Engineer: Which surface of the target does this nanobody cover?

Analyst: It lies across a stretch of beta strand and the neighbouring helices and loops of UPF0102 protein SAMEA3545284_00886, from Bacillota, where acidic side chains border a hydrophobic patch. All the structures and binding changes here are computed, with none measured.

Engineer: The target sequence is: MNNIRFGRVGEDAAVMLLEAQGYEILDRNYKCSCGEIDIIAVKDAEISFVEVKTRKNSIYGRPCEAVDHRKQRHIRDAAICYLRDVCKRQCVFRRMHFDVIEIVMEHIIDSF

The starting nanobody, numbered sequentially along its chain, is: QVQLQESGGGLVQAGGSLRLSCAASEHTSSVRQVGWFRQAPGKEREFVAAIYRKSGITYYADSVKGRFTISRDNAKRTQYLQMSSLKPEDTAVYYCAAGEGYDRLIGPSNADYWGQGTQVTVSS

Here is the predicted structure of the unmutated complex.
Amino acid sequence: MNNIRFGRVGEDAAVMLLEAQGYEILDRNYKCSCGEIDIIAVKDAEISFVEVKTRKNSIYGRPCEAVDHRKQRHIRDAAICYLRDVCKRQCVFRRMHFDVIEIVMEHIIDSF
Amino acid sequence: QVQLQESGGGLVQAGGSLRLSCAASEHTSSVRQVGWFRQAPGKEREFVAAIYRKSGITYYADSVKGRFTISRDNAKRTQYLQMSSLKPEDTAVYYCAAGEGYDRLIGPSNADYWGQGTQVTVSS
């Protein structure tokens, strides 16, 4: 499974997680001229802009890497674009969230 | 299988109003968004408006913003497109659409179910 397919599996898992938590998915892979957002979701009138990180392995003690400063800026800029395109005068959110979901997946062969 | 049935099309003068309805044949738990597309003679089918099933958040094509309003009545499994300030360029066959995917319902390929269409004609 190549890195593109591996990342897609992680993103699909993140969507399933969000839905299980009661979110509605508004968009995936939203792109504008200044950035992109992996998942846009809403719950209880609060909108979340979600970055998905997929890791093949997480052995004890390895911290989740923070989204770097440049990436954070691009995500925030893309969120502004999204709110302008979708939430003109016709929708109001109580809060915005910028979230990271880390998905760790490992296939353990011959484990028993 | 979801079947969509439009109604409410017709002939109207420029500046007038129409309300389109779209009824779904059964409960559609897999549908995430419902909306409207239109196709004018000689043109490609284009996005008009959509609404999310759970939140009720709406979005519109730029050409119809401020003039059209999409809404829904969940109890009746029906969605509505209120069209106001109609212009001759709004003349088209209007199609009800529903999507099961996570992408916005802005392209015809993102719709999984279609109605048969209802004609709207705006005379000058």

Each step edits the working design, the best so far. What comes of R53K and I57A in CDR2, with Y102F in CDR3?

Analyst: The combination is predicted to bind far worse. Binder R53 only grazes target E24, but I57 rests on target L26, V42 and F93, while Y102 lies against V15, E19, I25 and R28 and hydrogen-bonds to E19. Losing hydrophobic bulk or the tyrosine hydroxyl could matter, but the variant has no reliable pose and the edits cannot be separated.

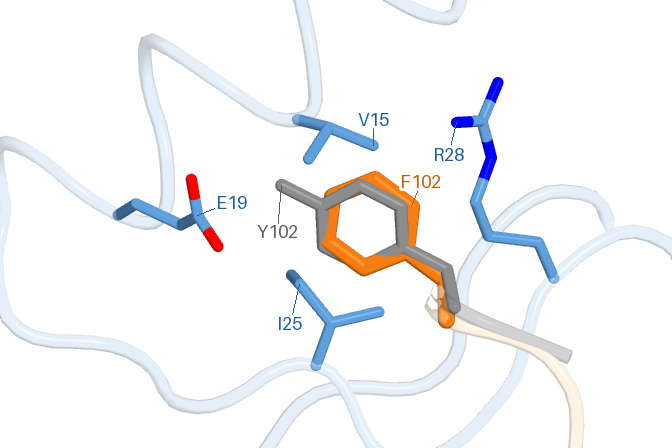
Y102F is shown with the old side chain gray, the new one orange, and target V15, E19, I25 and R28 blue. Dashes in these pictures mark polar contacts in a single prediction; only those that persist from model to model count as bonds in the text.

Engineer: What about R104H in CDR3?

Analyst: The calculation disfavors it. Binder R104 forms a salt bridge with target D27, which a shorter, mostly neutral histidine probably cannot replace. Where the variant sits is uncertain.

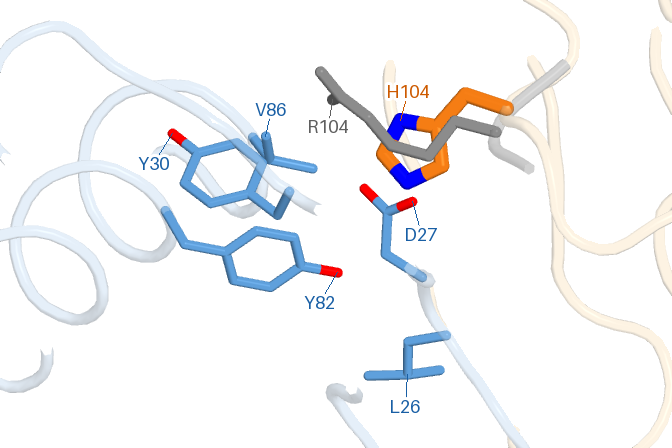
R104H is shown with target L26, D27, Y30, Y82 and V86.

Engineer: And S55P in CDR2?

Analyst: It is predicted to destabilize the complex greatly. Binder S55 hydrogen-bonds to target E24 through both backbone and side chain. Proline has neither an amide hydrogen nor a hydroxyl, which may be why no dependable pose emerges.

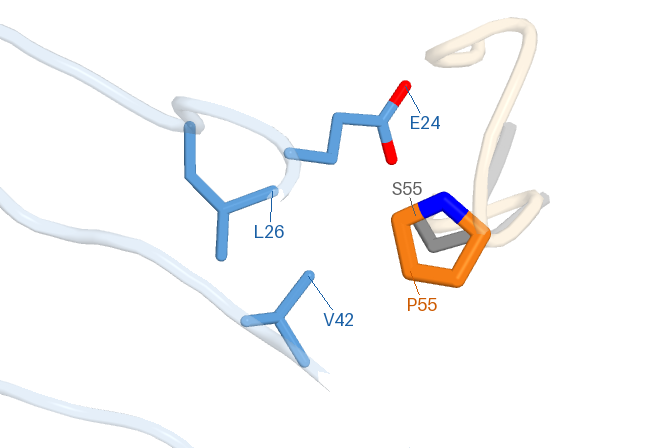
S55P is laid onto the earlier design's pose, near target E24, L26 and V42.

Engineer: How does K54R in CDR2 fare with G99R and I106T in CDR3?

Analyst: Predicted binding is about the same, so the edits are not kept. Binder R54 retains lysine's backbone hydrogen bond and contact with target E24, and also reaches G22. Binder positions 99 and 106 make no lasting contact before or after.

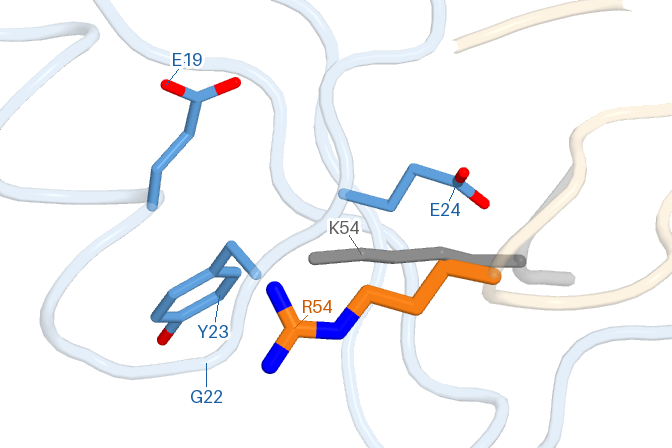
K54R is shown with target E19, G22, Y23 and E24.

Engineer: What does Y52I do in CDR2?

Analyst: It is predicted to bind much more weakly. Binder Y52 lies against target E24 and L26 and hydrogen-bonds to the L26 backbone. The variant cannot be placed reliably, but a branched, nonpolar side chain may be a poor substitute for a flat, polar ring.

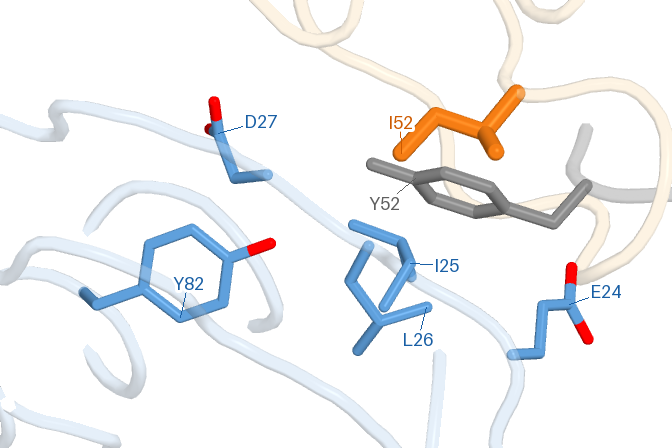
Y52I is shown with target E24, I25, L26, D27 and Y82.

Engineer: And I57F?

Analyst: That edit is predicted to be damaging. Binder I57 fits against the hydrophobic patch of target L26, V42 and F93. Phenylalanine is hydrophobic too, so size or shape may be the trouble, though there is no trustworthy pose to confirm it.

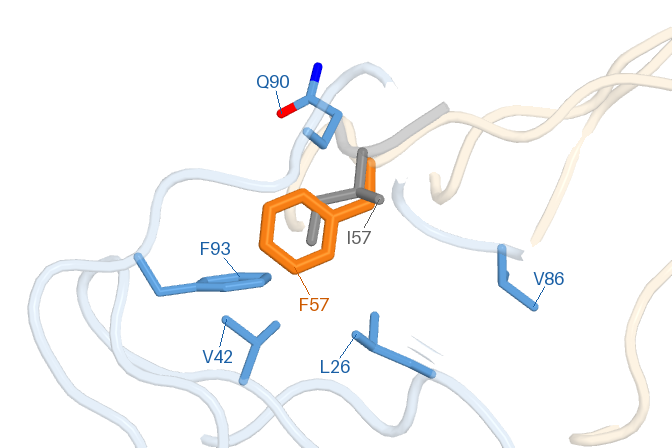
I57F is shown with target L26, V42, V86, Q90 and F93.

Engineer: Suppose Y52R and I57V come with D103K in CDR3?

Analyst: Together they are predicted to bind worse. Lysine should relieve the repulsion between binder D103 and target D27, but the other edits remove a ring and trim a side chain that both touch target L26. The new contacts are unresolved, and no single edit can be blamed.

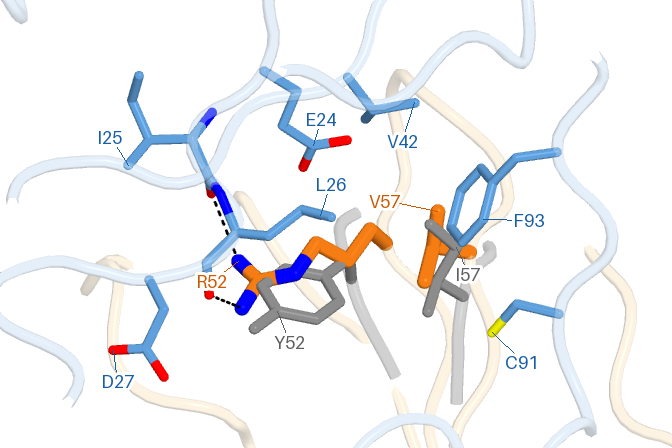
Y52R and I57V are shown with target E24, I25, L26, D27, V42, C91 and F93.

Engineer: What of Y52W, R53P and I57E, all in CDR2?

Analyst: The calculation strongly disfavors them, and settles on no clear pose. They enlarge the ring beside target E24 and L26, constrain the loop, and bring a charge to the hydrophobic patch. Any of these could contribute.

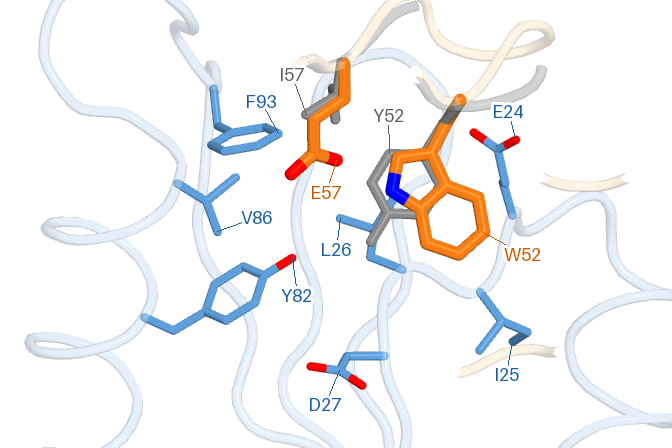
I57E and Y52W are laid onto the earlier design's pose, near target E24, I25, L26, D27, Y82, V86 and F93.

Engineer: How about R32Y in CDR1?

Analyst: It is predicted to be very damaging. Binder R32 makes a salt bridge with target E19, which neutral tyrosine cannot do. The variant's placement is uncertain, but the result suggests that this charge pair is an anchor.

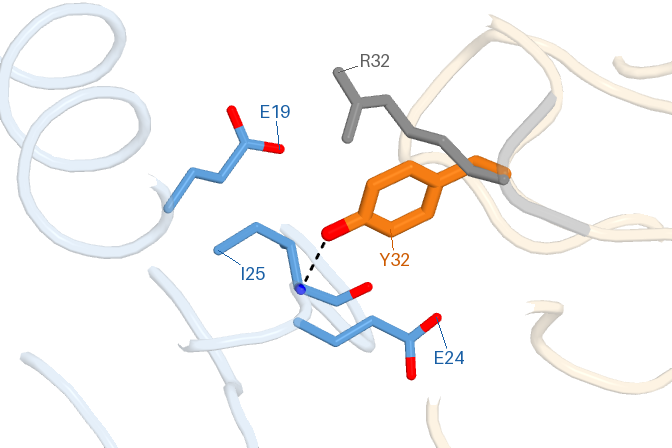
R32Y is shown with target E19, E24 and I25.

Engineer: And R32H, K54F and R104Y together?

Analyst: Much weaker binding is predicted. The binder gives up the arginines that pair with target E19 and D27, along with the lysine lying against E24. No firm pose results, plausibly because so much positive charge is withdrawn from an acidic surface.

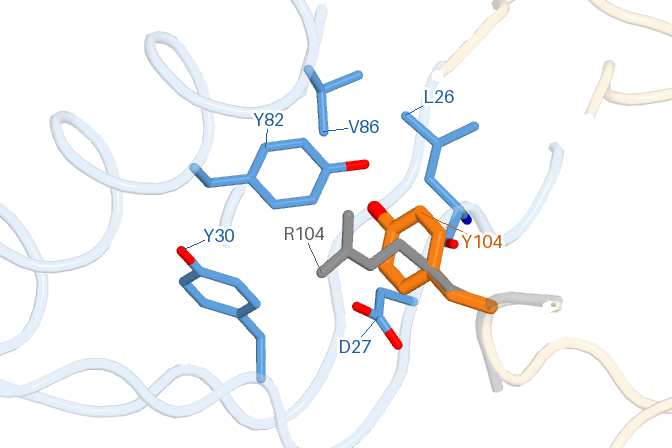
R104Y is laid onto the earlier design's pose, near target L26, D27, Y30, Y82 and V86.

Engineer: What happens with S55D?

Analyst: The complex is predicted to be greatly destabilized. The binder's serine hydroxyl hydrogen-bonds to target E24, whereas aspartate would set one negative charge against another. Repulsion is a likely cause, although the new geometry is unknown.

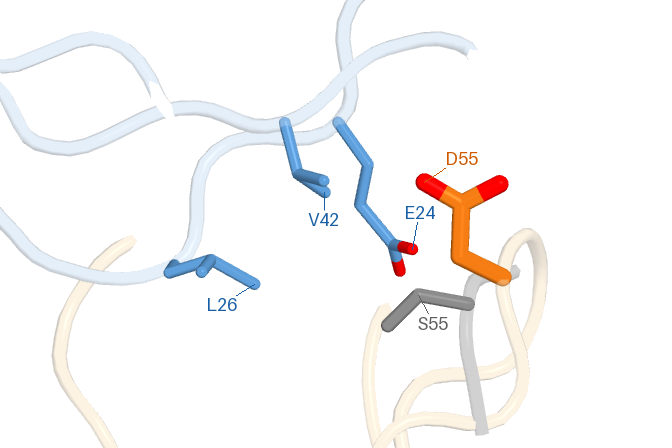
S55D is shown with target E24, L26 and V42.

Engineer: What about Y102G?

Analyst: It is predicted to bind better, and becomes the working design. Glycine loses tyrosine's packing and its bond to target E19, only brushing I25 through R28, and binder I57 slips off target L26. However, the backbones of binder G101 and R104 gain hydrogen bonds to target R28 and D27, respectively. A more flexible CDR3 may settle closer to the strand.

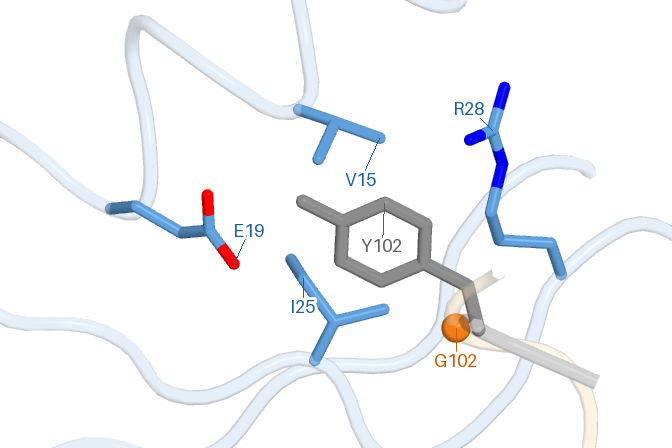
Y102G is shown with target V15, E19, I25 and R28.

Engineer: From there, what do K54H, S55R and R104Y do?

Analyst: This step is predicted to bind far worse. It removes the binder's serine hydroxyl and lysine beside target E24, plus the arginine that pairs with D27 and now touches V86. Those losses could explain it, but the variant has no credible pose to inspect.

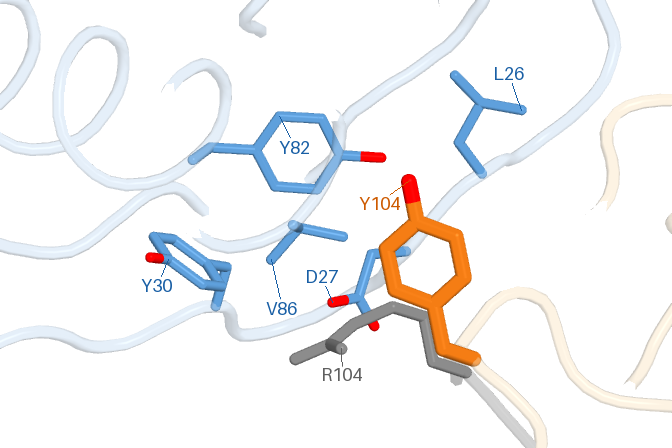
R104Y is laid onto the earlier design's pose, near target L26, D27, Y30, Y82 and V86.

Engineer: And R104H on this working design?

Analyst: Weaker binding is again predicted. Binder H104 keeps the backbone hydrogen bond and contact with target D27, but loses the salt bridge and the reach to V86. Meanwhile, bonding to target R28 shifts from binder G101 to G102. Arginine's charge and length both appear useful.

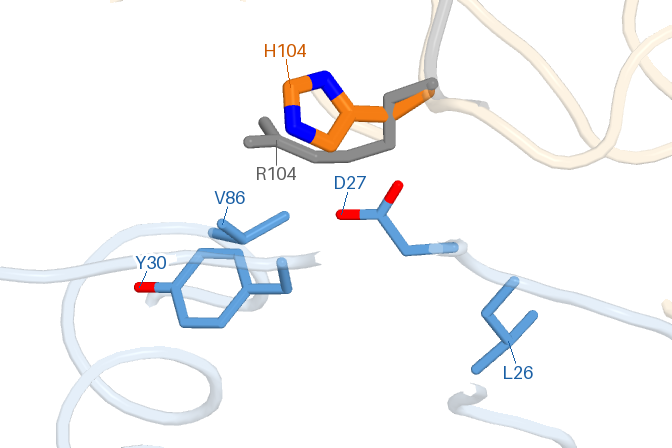
R104H is shown with target L26, D27, Y30 and V86.

Engineer: What about Y52H and K54R, with G102Y restoring the tyrosine?

Analyst: The calculation favors this set, and all three edits carry forward. Binder H52 stays against target E24 and L26, without tyrosine's hydrogen bond. R54 adds hydrogen bonds to the target backbone at G22 and Y23, and Y102 recovers its packing and its bond to target E19. Binder I57 settles onto target L26 and V42, and binder Y59 meets V86.

In exchange, binder R53 and G101 lose backbone bonds to target E24 and R28, and framework K65 leaves target Q90. No edit earns the credit alone, and the step does not establish that tyrosine beats glycine at 102.

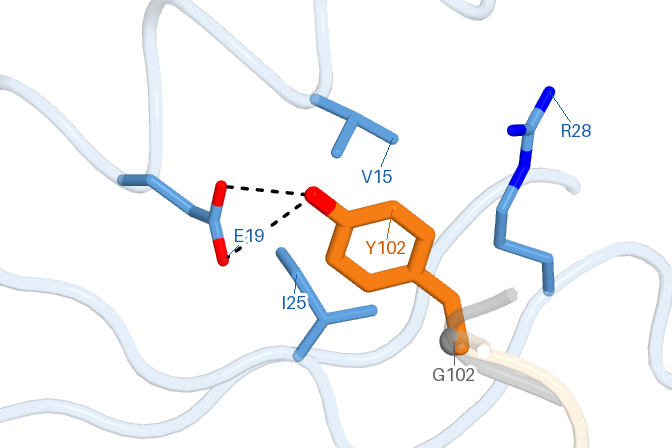
G102Y is shown with target V15, E19, I25 and R28.

Engineer: How does V31I in CDR1 fare?

Analyst: It is predicted to be tolerated, with little change, and is not kept. Neither side chain steadily touches the target. A backbone hydrogen bond appears from binder Y60 to target K88, without evident benefit.

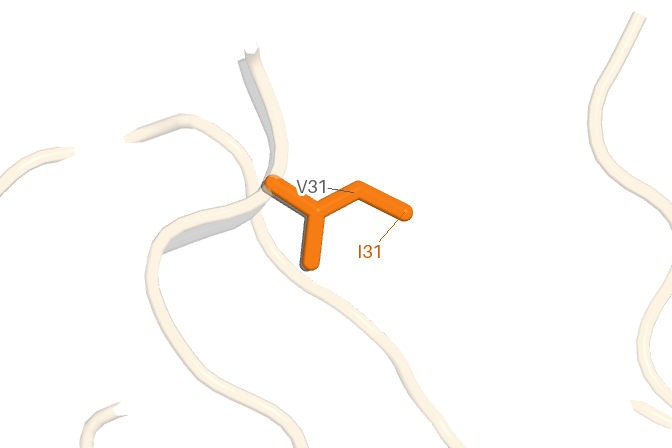
V31I is shown with no target residue close enough to draw.

Engineer: And N110Q in CDR3?

Analyst: The calculation is about neutral, so the working design stands. Asparagine makes no persistent target contact here, and neither does the longer glutamine.

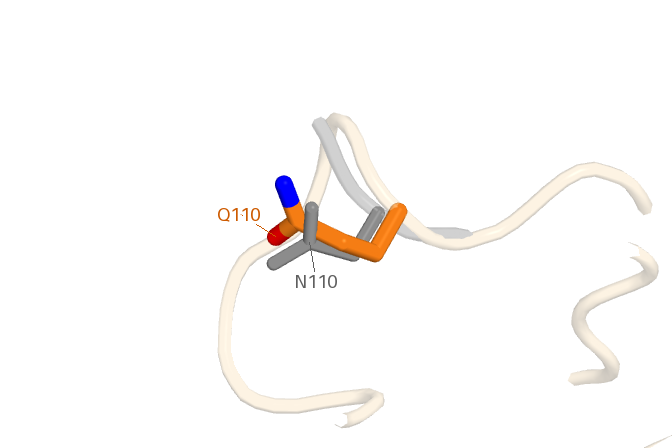
N110Q is shown with no target residue close enough to draw.

Engineer: What does D103Y do?

Analyst: It is predicted to bind more tightly, and is kept. Binder D103 sits near the like charge of target D27. Tyrosine removes that charge, lies against target R28 and N29, and hydrogen-bonds to N29. Binder Y102 also gains a backbone-to-backbone bond with R28. Both the relieved repulsion and the new contacts plausibly help.

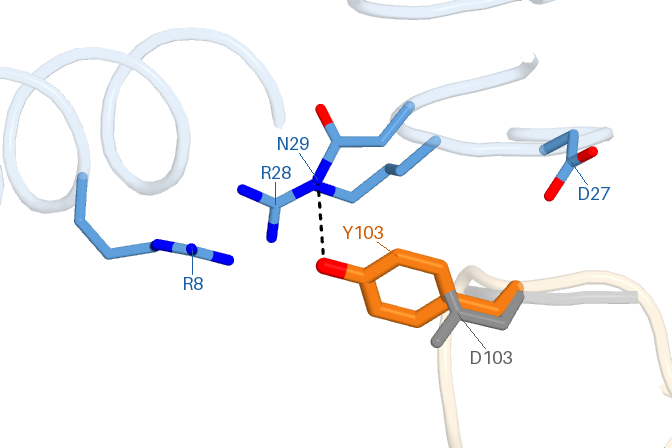
D103Y is shown with target R8, D27, R28 and N29.

Engineer: And Y103R?

Analyst: Predicted binding hardly changes, so tyrosine stays. Binder R103 still touches and hydrogen-bonds to target N29, but the packing against R28 goes, as does binder Y102's backbone bond to it. Positive charge near target D27 might compensate, though no salt bridge appears.

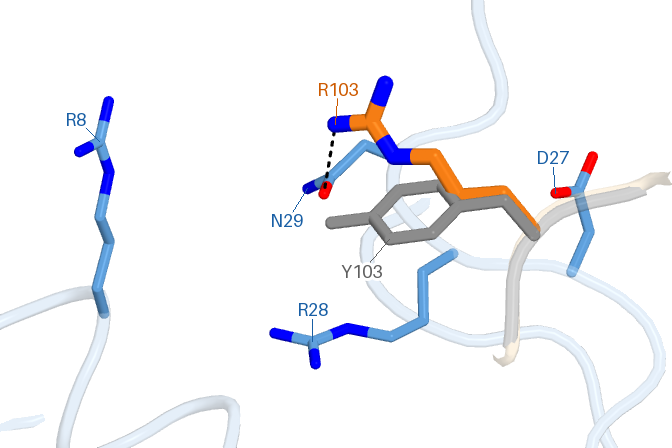
Y103R is shown with target R8, D27, R28 and N29.

Engineer: Which design is best overall?

Analyst: The one carrying Y52H, K54R and D103Y, which is predicted to bind far better than the start, with a confidently modelled interface. Its sequence is: QVQLQESGGGLVQAGGSLRLSCAASEHTSSVRQVGWFRQAPGKEREFVAAIHRRSGITYYADSVKGRFTISRDNAKRTQYLQMSSLKPEDTAVYYCAAGEGYYRLIGPSNADYWGQGTQVTVSS

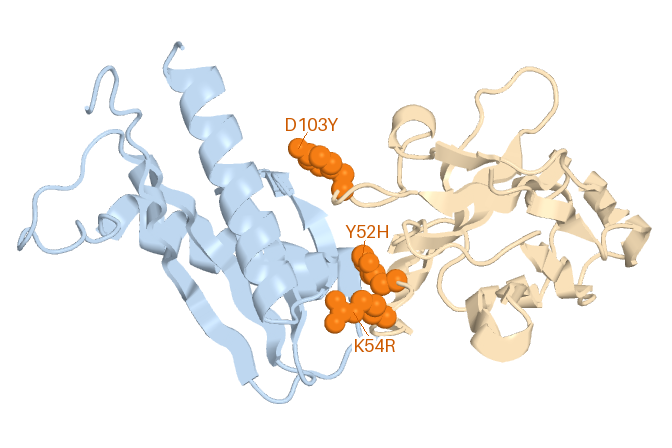
The whole final complex shows the target pale blue and the binder pale orange, with the side chains that differ from the start as orange spheres.

Engineer: So what does this target want from a binder?

Analyst: The predictions favor partners for its acidic residues: arginine at binder 32 for target E19, serine at 55 for E24, and arginine at 104 for D27. Isoleucine at binder 57 suits the hydrophobic patch. Histidine at 52 and arginine at 54 are favored in combination with tyrosine at 102, although glycine at 102 offers another route through backbone bonds. At binder 103, either tyrosine or arginine serves, each reaching target N29.

They disfavor acidic side chains beside target E24 or D27, loss of either salt bridge, proline at binder 55, isoleucine at 52 and phenylalanine at 57. Conservative edits away from the interface are expected to change little.